Side-chain requirements for a minibinder against an archaeal transcriptional repressor

The site on this archaeal transcriptional repressor posed a problem of mixed chemistry. Its helices presented small aliphatic residues and a tyrosine among serines and charged groups, while the adjoining strands placed a lysine and a glutamate near a valine and another tyrosine. A binder had to cover the nonpolar patches without stranding the polar groups between them.

The target sequence was: MIDKAKARRSTRQRRLIVDAVKHSLNHPSASDIYATLADSGIGIATIYRQLSALVEDGEIGSVKYQGEVRYDPIIQPHAHIVCSKCDKIWDVELPKEIKNLAPTNGSFEKLDVDLTWKGVCSDCR

The starting design, a 66-residue minibinder, was: GPFTERKFEELLQYLSPEERADLERNHRYNARVGGEDPFSKDMIIFIKEMLRENGHYDLEDYFFNQ

Here is the predicted structure of the unmutated complex.
């Protein structure tokens, strides 16, 4: 039997975490989300578990850069640009040409593509 | 030294089934999204905090403070 108080707390915590990802001006790490929610009292392990579950459930996306997972409010197929100096990540649309080259295969209902360009942003030049 | 897959498998042997499931679920998640080192900084922070939450201070010291 699920403890009602624990279930309500978990739902509230999940909403706070989703909102923190969605309102971030950058692709936050779990540590960044923890810092954003410092006043909430949510522990880092809880935040990490919830972020993992949100990605697994398809409610947020993620991208790994330089050994860390960064979370992405956009779940639709898209691409990324990363600055090699400041490590900021931008979302960009997948070029139509890449979308049109996507293979079809009857063994697959859905295909994802990871596409990331690297460069140096204007703030770092 | 670095926390490795071998160290992870060793750590799991000291944990309850529930604790193992918690770590293994998050390990699978990291392996799927990364392809690089499965033990990111945030994954290491998570492991340490889970050990502390469950009173495994000796395990935290053994695996991370040597």

All structures and binding outcomes described here were computed rather than measured. The binder met the target through its second and third helices and the loop joining them. Each variant was made from the running best, initially the starting design, and compared with it. Edits always refer to binder residues.

The first variant was F46W. Phe46, in the third helix, had packed against target Ala45, Tyr48 and Arg49. Introducing F46W was predicted to lower binding. No binding mode could be assigned with confidence, and the larger indole may have fitted poorly in the space occupied by the phenyl ring.

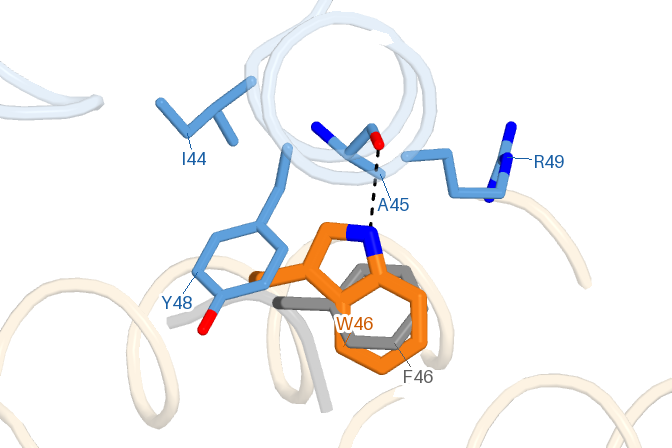
F46W is shown with the old side chain in gray, the new one in orange, and target Ile44, Ala45, Tyr48 and Arg49 in blue. Each close-up shows one of several predicted models, with close polar atoms joined by dashes; the description keeps to bonds found in a majority of the models.

R6E/K48R altered binder Arg6 in the first helix and Lys48 in the third, neither of which had kept steady contact with the target. The computed verdict was an impaired binder. Its placement was uncertain, and the contacts offered no explanation for the loss.

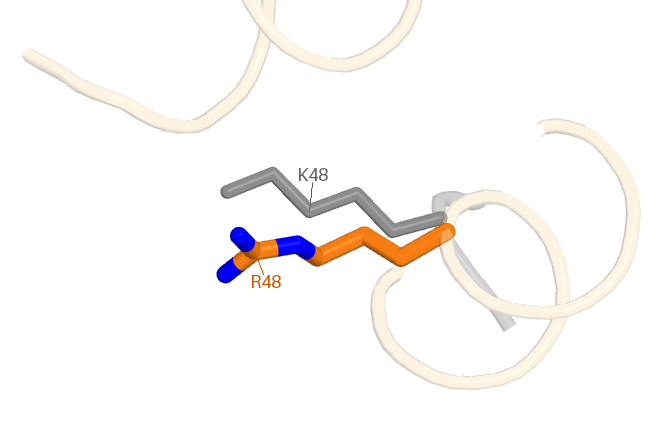
K48R is superposed on the earlier design's pose, with no target residue near enough to draw.

Y29N/E53L replaced Tyr29, which lay against target Ser52, Val55 and Tyr71 from the second helix, and Glu53, which formed a salt bridge to target Arg49 from the third. Computationally, this variant bound less favorably than the running best. It had no reliable pose. Losing either the aromatic surface or the charge pair could have been responsible.

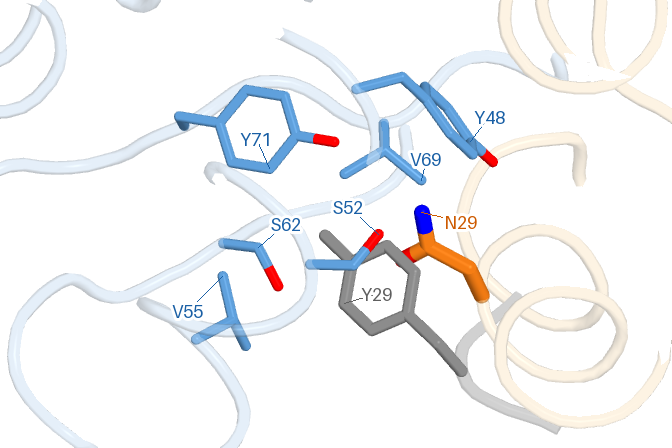
Y29N is superposed on the earlier design's pose, near target Tyr48, Ser52, Val55, Val69 and Tyr71.

In R25V/P38W, Arg25 of the second helix had only grazed target Arg49 and Glu56, and Pro38 of the loop had just reached target Lys64. Introducing the pair lowered predicted binding. The complex was not confidently resolved, and such marginal contacts did little to explain why.

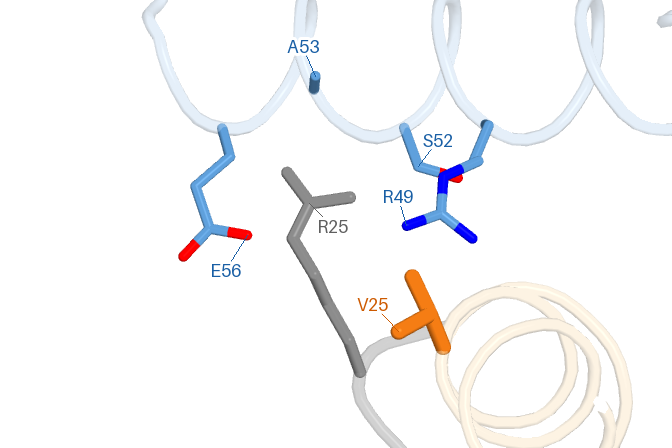
R25V is shown with target Arg49, Ser52, Ala53 and Glu56.

E53T changed only the glutamate that had paired with target Arg49. The prediction was of a poorer binder, with no dependable orientation. Threonine is short and neutral, so this result and the earlier leucine variant both suggested that a carboxylate reaching the arginine was useful.

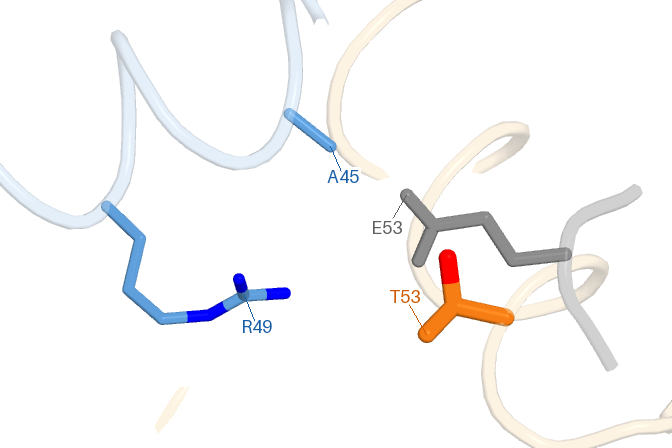
E53T is shown with target Ala45 and Arg49.

D22Y/D42S exchanged two aspartates. Asp22, in the second helix, had packed and formed a salt bridge with target Arg49. Asp42, in the third, had hydrogen bonded to the backbone of target Ala30 and Ser31 and to the Ser31 side chain, packing on Ala30 and Tyr48 near the like charge of Glu68. The variant compared unfavorably with the running best in the calculations. No clear pose emerged, and either lost carboxylate might have mattered.

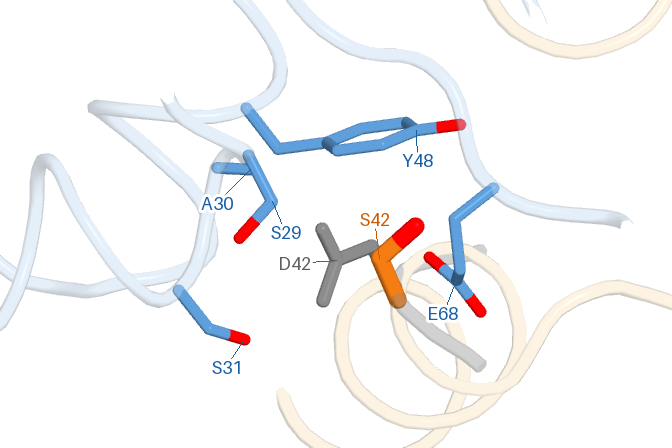
D42S is superposed on the earlier design's pose, near target Ala30, Ser31, Tyr48 and Glu68.

V33Y/D42S combined the same serine with replacement of Val33, which rested on target Val69 from the second helix. Introducing these edits was expected to weaken binding. The binder could not be placed reliably. Serine may have been too short to maintain the aspartate's hydrogen bonds, although crowding by tyrosine was also possible.

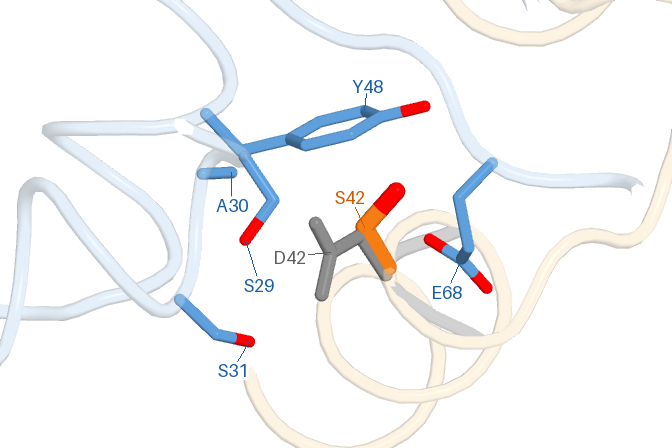
D42S, from V33Y/D42S, is superposed on the earlier design's pose beside target Ala30, Ser31, Tyr48 and Glu68.

R25V/P38V returned to the arginine at the fringe of target Arg49 and Glu56 and the proline near target Lys64. The modelled verdict was an impaired binder of uncertain placement. Both variants containing R25V had now fared worse, hinting at a role for binder Arg25, but neither isolated it.

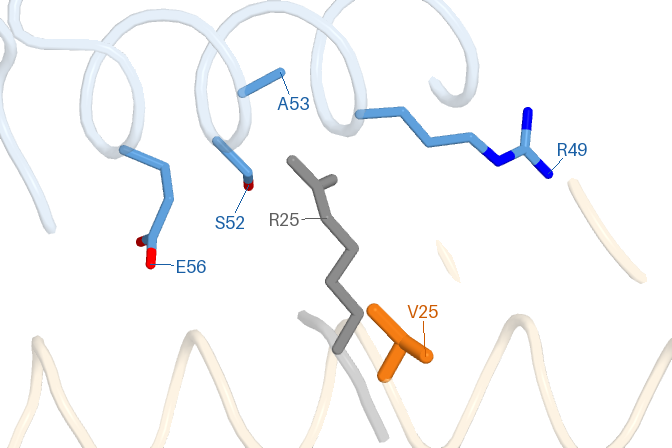
R25V, from R25V/P38V, is shown with target Arg49, Ser52, Ala53 and Glu56.

G34E/F46L altered Gly34, which lightly touched target Lys64 from the end of the second helix, and the phenylalanine lying on target Ala45, Tyr48 and Arg49. Computationally, it bound less well than the running best. Without a trustworthy pose the edits could not be separated, though leucine would have offered less flat packing surface than the ring.

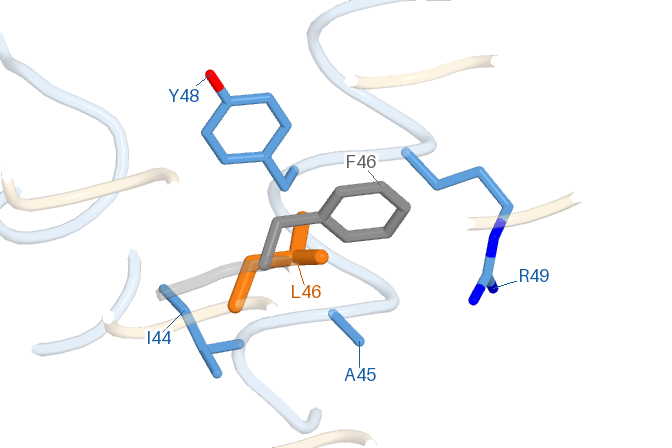
F46L is shown with target Ile44, Ala45, Tyr48 and Arg49.

D22K reversed the charge of the aspartate that had paired with target Arg49. Introducing it reduced predicted binding and left the arrangement of the complex unresolved. Like the earlier tyrosine, lysine could not preserve the salt bridge, and it probably added repulsion.

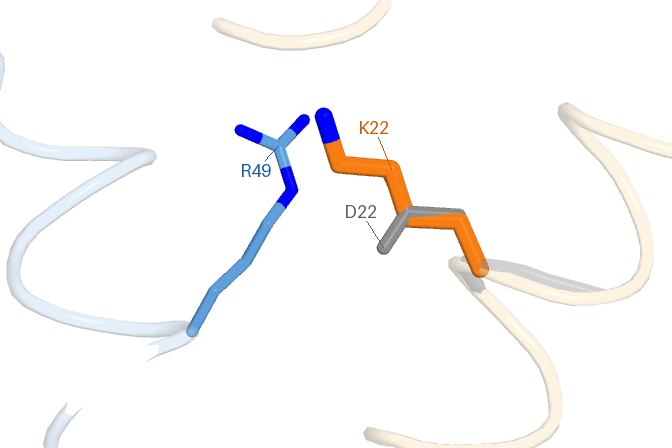
D22K is superposed on the earlier design's pose beside target Arg49.

R25K/E49R changed the peripheral Arg25, near target Arg49 and Glu56, and binder Glu49, which packed on target Ile44 and Ala45 from the third helix. The calculations indicated a weaker binder with no settled pose. Added positive charge may have been unwelcome around the target's arginine, but the lysine could also have contributed.

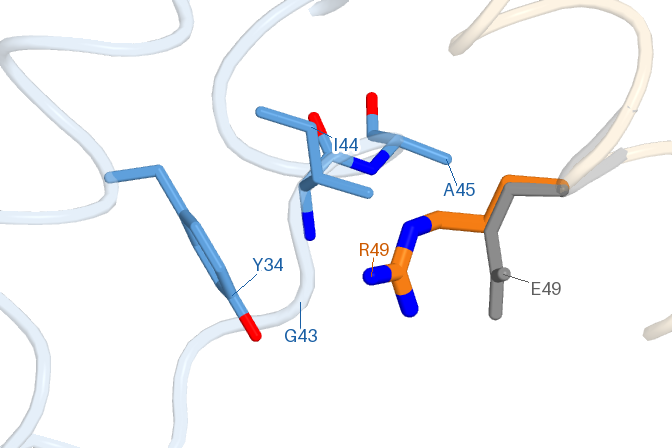
E49R is superposed on the earlier design's pose, near target Tyr34, Gly43, Ile44 and Ala45.

G34L/P38L replaced the glycine and proline that had each made only glancing contact with target Lys64. Computationally, this variant bound far more favorably, and it became the running best. Leu34 packed against target Lys64, Gly67, Glu68 and Val69 and made a backbone hydrogen bond to Lys64, whereas Leu38 had no steady target contact. Binder Val33 gained packing on target Lys64, binder Ser40 gained a hydrogen bond to target Glu68, and binder Asp37 lost its backbone bond to Lys64. Binder Tyr29 traded contact with target Val55 for Glu56. The contacts suggested that Leu34 covered a surface that glycine had left bare, but removing the proline may also have helped by reshaping the loop.

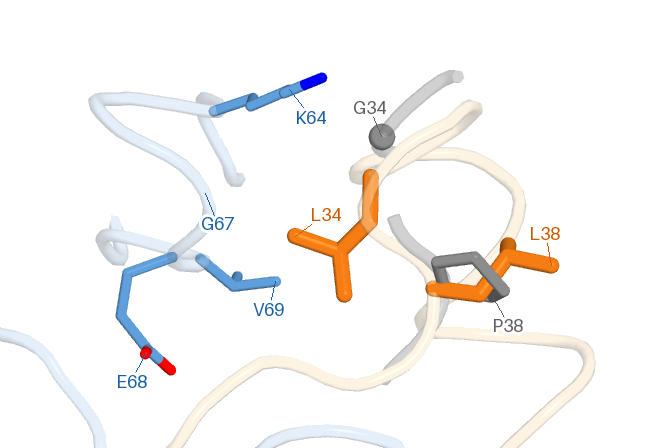
G34L and P38L are shown with target Lys64, Gly67, Glu68 and Val69.

K41M, made on this new background, altered a lysine in the third helix whose backbone hydrogen bonded to target Glu68. Introducing it was predicted to lower binding greatly. No convincing pose remained. A backbone bond alone did not explain the effect, but the lysine's charge may have offset the proximity of binder Asp42 to target Glu68.

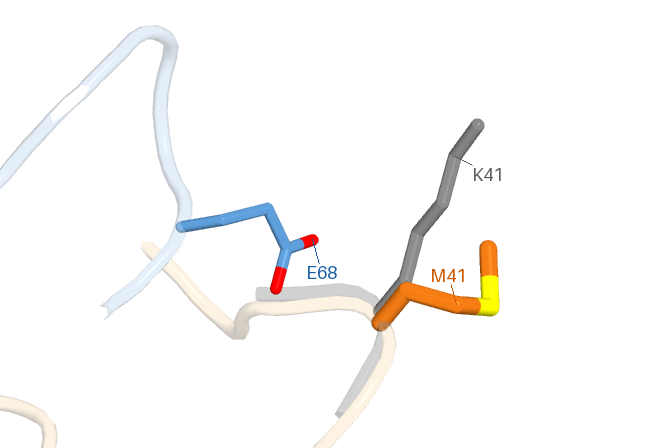
K41M is shown with target Glu68.

Y29F removed the hydroxyl from Tyr29, which by then packed on target Ser52 and Glu56. The computed verdict was an improved binder, and the edit was carried forward. Phe29 lay against target Ser52, Val55, Val69 and Tyr71. The plain ring apparently settled more readily into this largely nonpolar patch, consistent with the poorer showing of the variant containing a small, polar asparagine here.

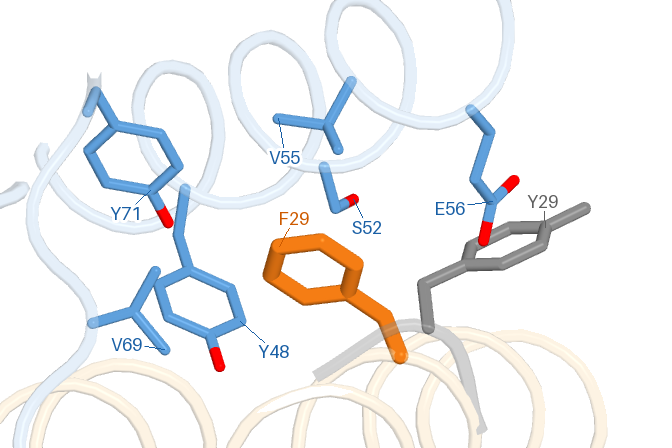
Y29F is shown with target Tyr48, Ser52, Val55, Glu56, Val69 and Tyr71.

N30R lengthened Asn30, which hydrogen bonded to target Tyr48 from the second helix. In the model, this variant bound far less favorably than the running best. Arg30 packed on target Tyr48 and hydrogen bonded to Tyr48, Ser52 and Tyr71, but the pose shifted. Despite new contacts elsewhere, binder Asp22, Asn26 and Phe29 lost packing on target Arg49, Tyr48 and Val55, respectively. The arginine probably made its extra bonds at the expense of the surrounding fit.

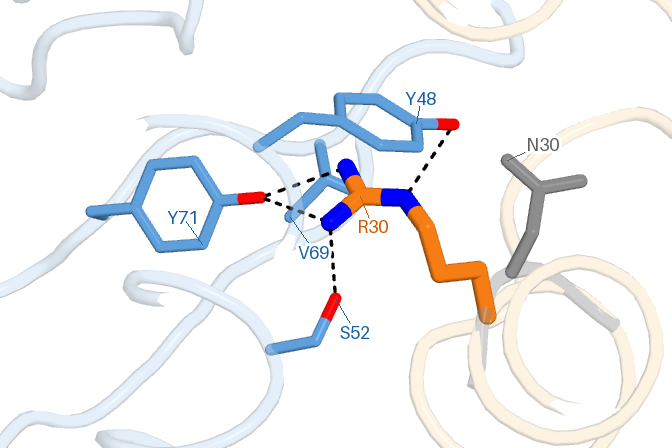
N30R is shown with target Tyr48, Ser52, Val69 and Tyr71.

F46M substituted a flexible chain for the ring on target Ala45, Tyr48 and Arg49. Introducing it weakened predicted binding. Met46 retained target Ala45 and Tyr48 but not Arg49, which also lost its salt bridge to binder Glu53. Binder Phe29 and Met43 lost packing on target Tyr71 and Tyr48, respectively, although binder Asp37 gained a salt bridge to target Lys64. With the tryptophan and leucine variants, this suggested a site matched to the size and shape of phenylalanine.

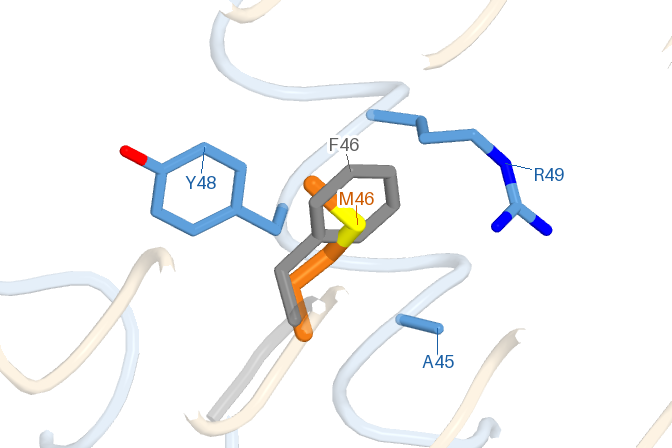
F46M is shown with target Ala45, Tyr48 and Arg49.

M43N replaced Met43, which packed on target Tyr48 from the third helix. The prediction was of a severely impaired binder. Asn43 made no steady target contact, binder Asn26 lost its contacts with target Tyr48 and Ser52, and binder Phe29 left target Tyr71. The nonpolar methionine had presumably helped to seat both binder helices around Tyr48.

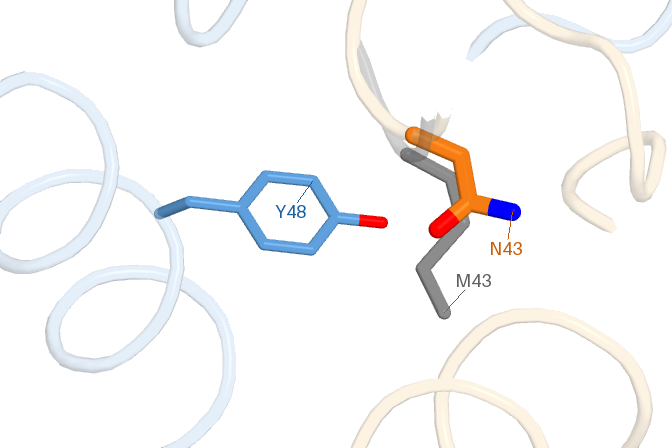
M43N is shown with target Tyr48.

L34F/D42A changed the leucine covering target Lys64, Gly67, Glu68 and Val69, and the aspartate bonded to target Ala30, Ser31 and Glu68. Computationally, it bound much less favorably than the running best, and its pose was undetermined. Alanine could not supply the carboxylate's hydrogen bonds, but the bulkier phenylalanine may have shared responsibility.

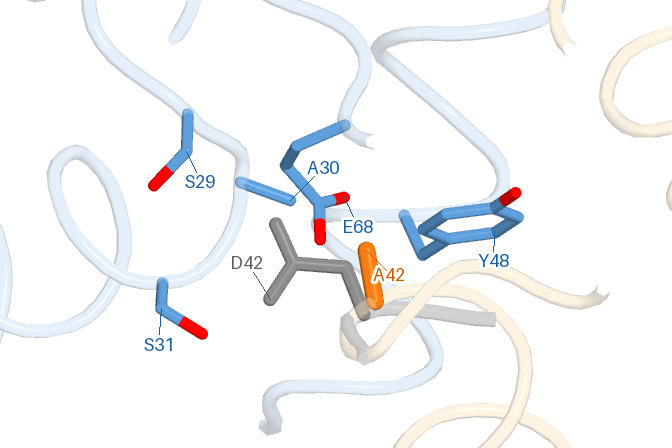
D42A is superposed on the earlier design's pose, near target Ala30, Ser31, Tyr48 and Glu68.

M50V/F63Y altered Met50, which brushed target Ala45 and Arg49 from the third helix, and Phe63, which had no steady target contact in the fourth. Introducing these edits was predicted to leave binding essentially intact, and the running best was retained. Val50 made the same faint contacts and Tyr63 stayed off the interface, which probably explained the tolerance.

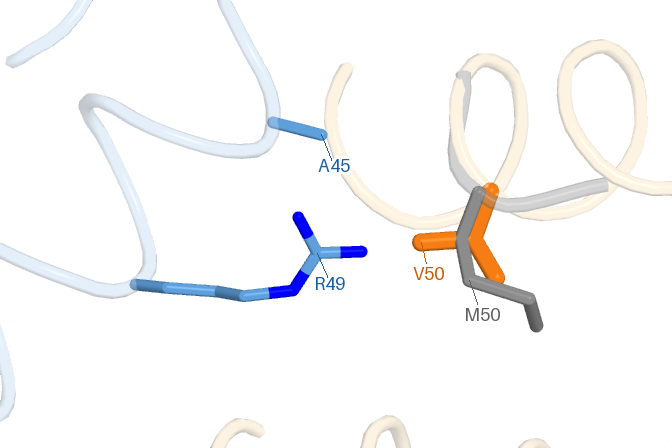
M50V is shown with target Ala45 and Arg49.

The best design overall carried Y29F/G34L/P38L and was predicted to bind far better than the start, with a confidently modelled interface. In it, binder Arg25 hydrogen bonded to target Ser52, packed on Ala53 and formed a salt bridge with Glu56.

Its sequence was: GPFTERKFEELLQYLSPEERADLERNHRFNARVLGEDLFSKDMIIFIKEMLRENGHYDLEDYFFNQ

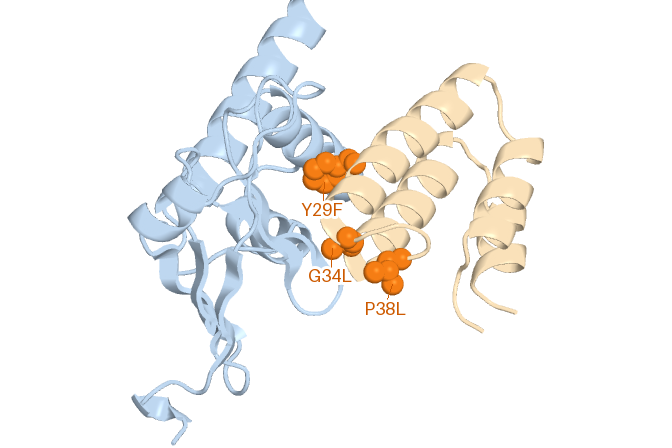
The final complex is shown with the target in pale blue, the binder in pale orange and the side chains differing from the start as orange spheres.

Taken together, the predictions favored closely fitted nonpolar side chains: phenylalanine at binder position 29 against target Val55, Val69 and Tyr71, methionine at 43 and phenylalanine at 46 around target Tyr48, and leucine at 34 on the surface from target Lys64 to Val69, adopted together with leucine at 38. They also favored keeping carboxylates at binder positions 22 and 53 for target Arg49, a compact amide at 30 for target Tyr48, and lysine at 41 beside target Glu68. Binder Asp42, facing target Ala30 and Ser31, and binder Arg25 appeared worth retaining, although neither was tested alone. The predictions disfavored neutralizing or reversing these charges, resizing the ring at 46, making 43 short and polar, and adding hydrogen bonds through a side chain long enough to displace the surrounding packing.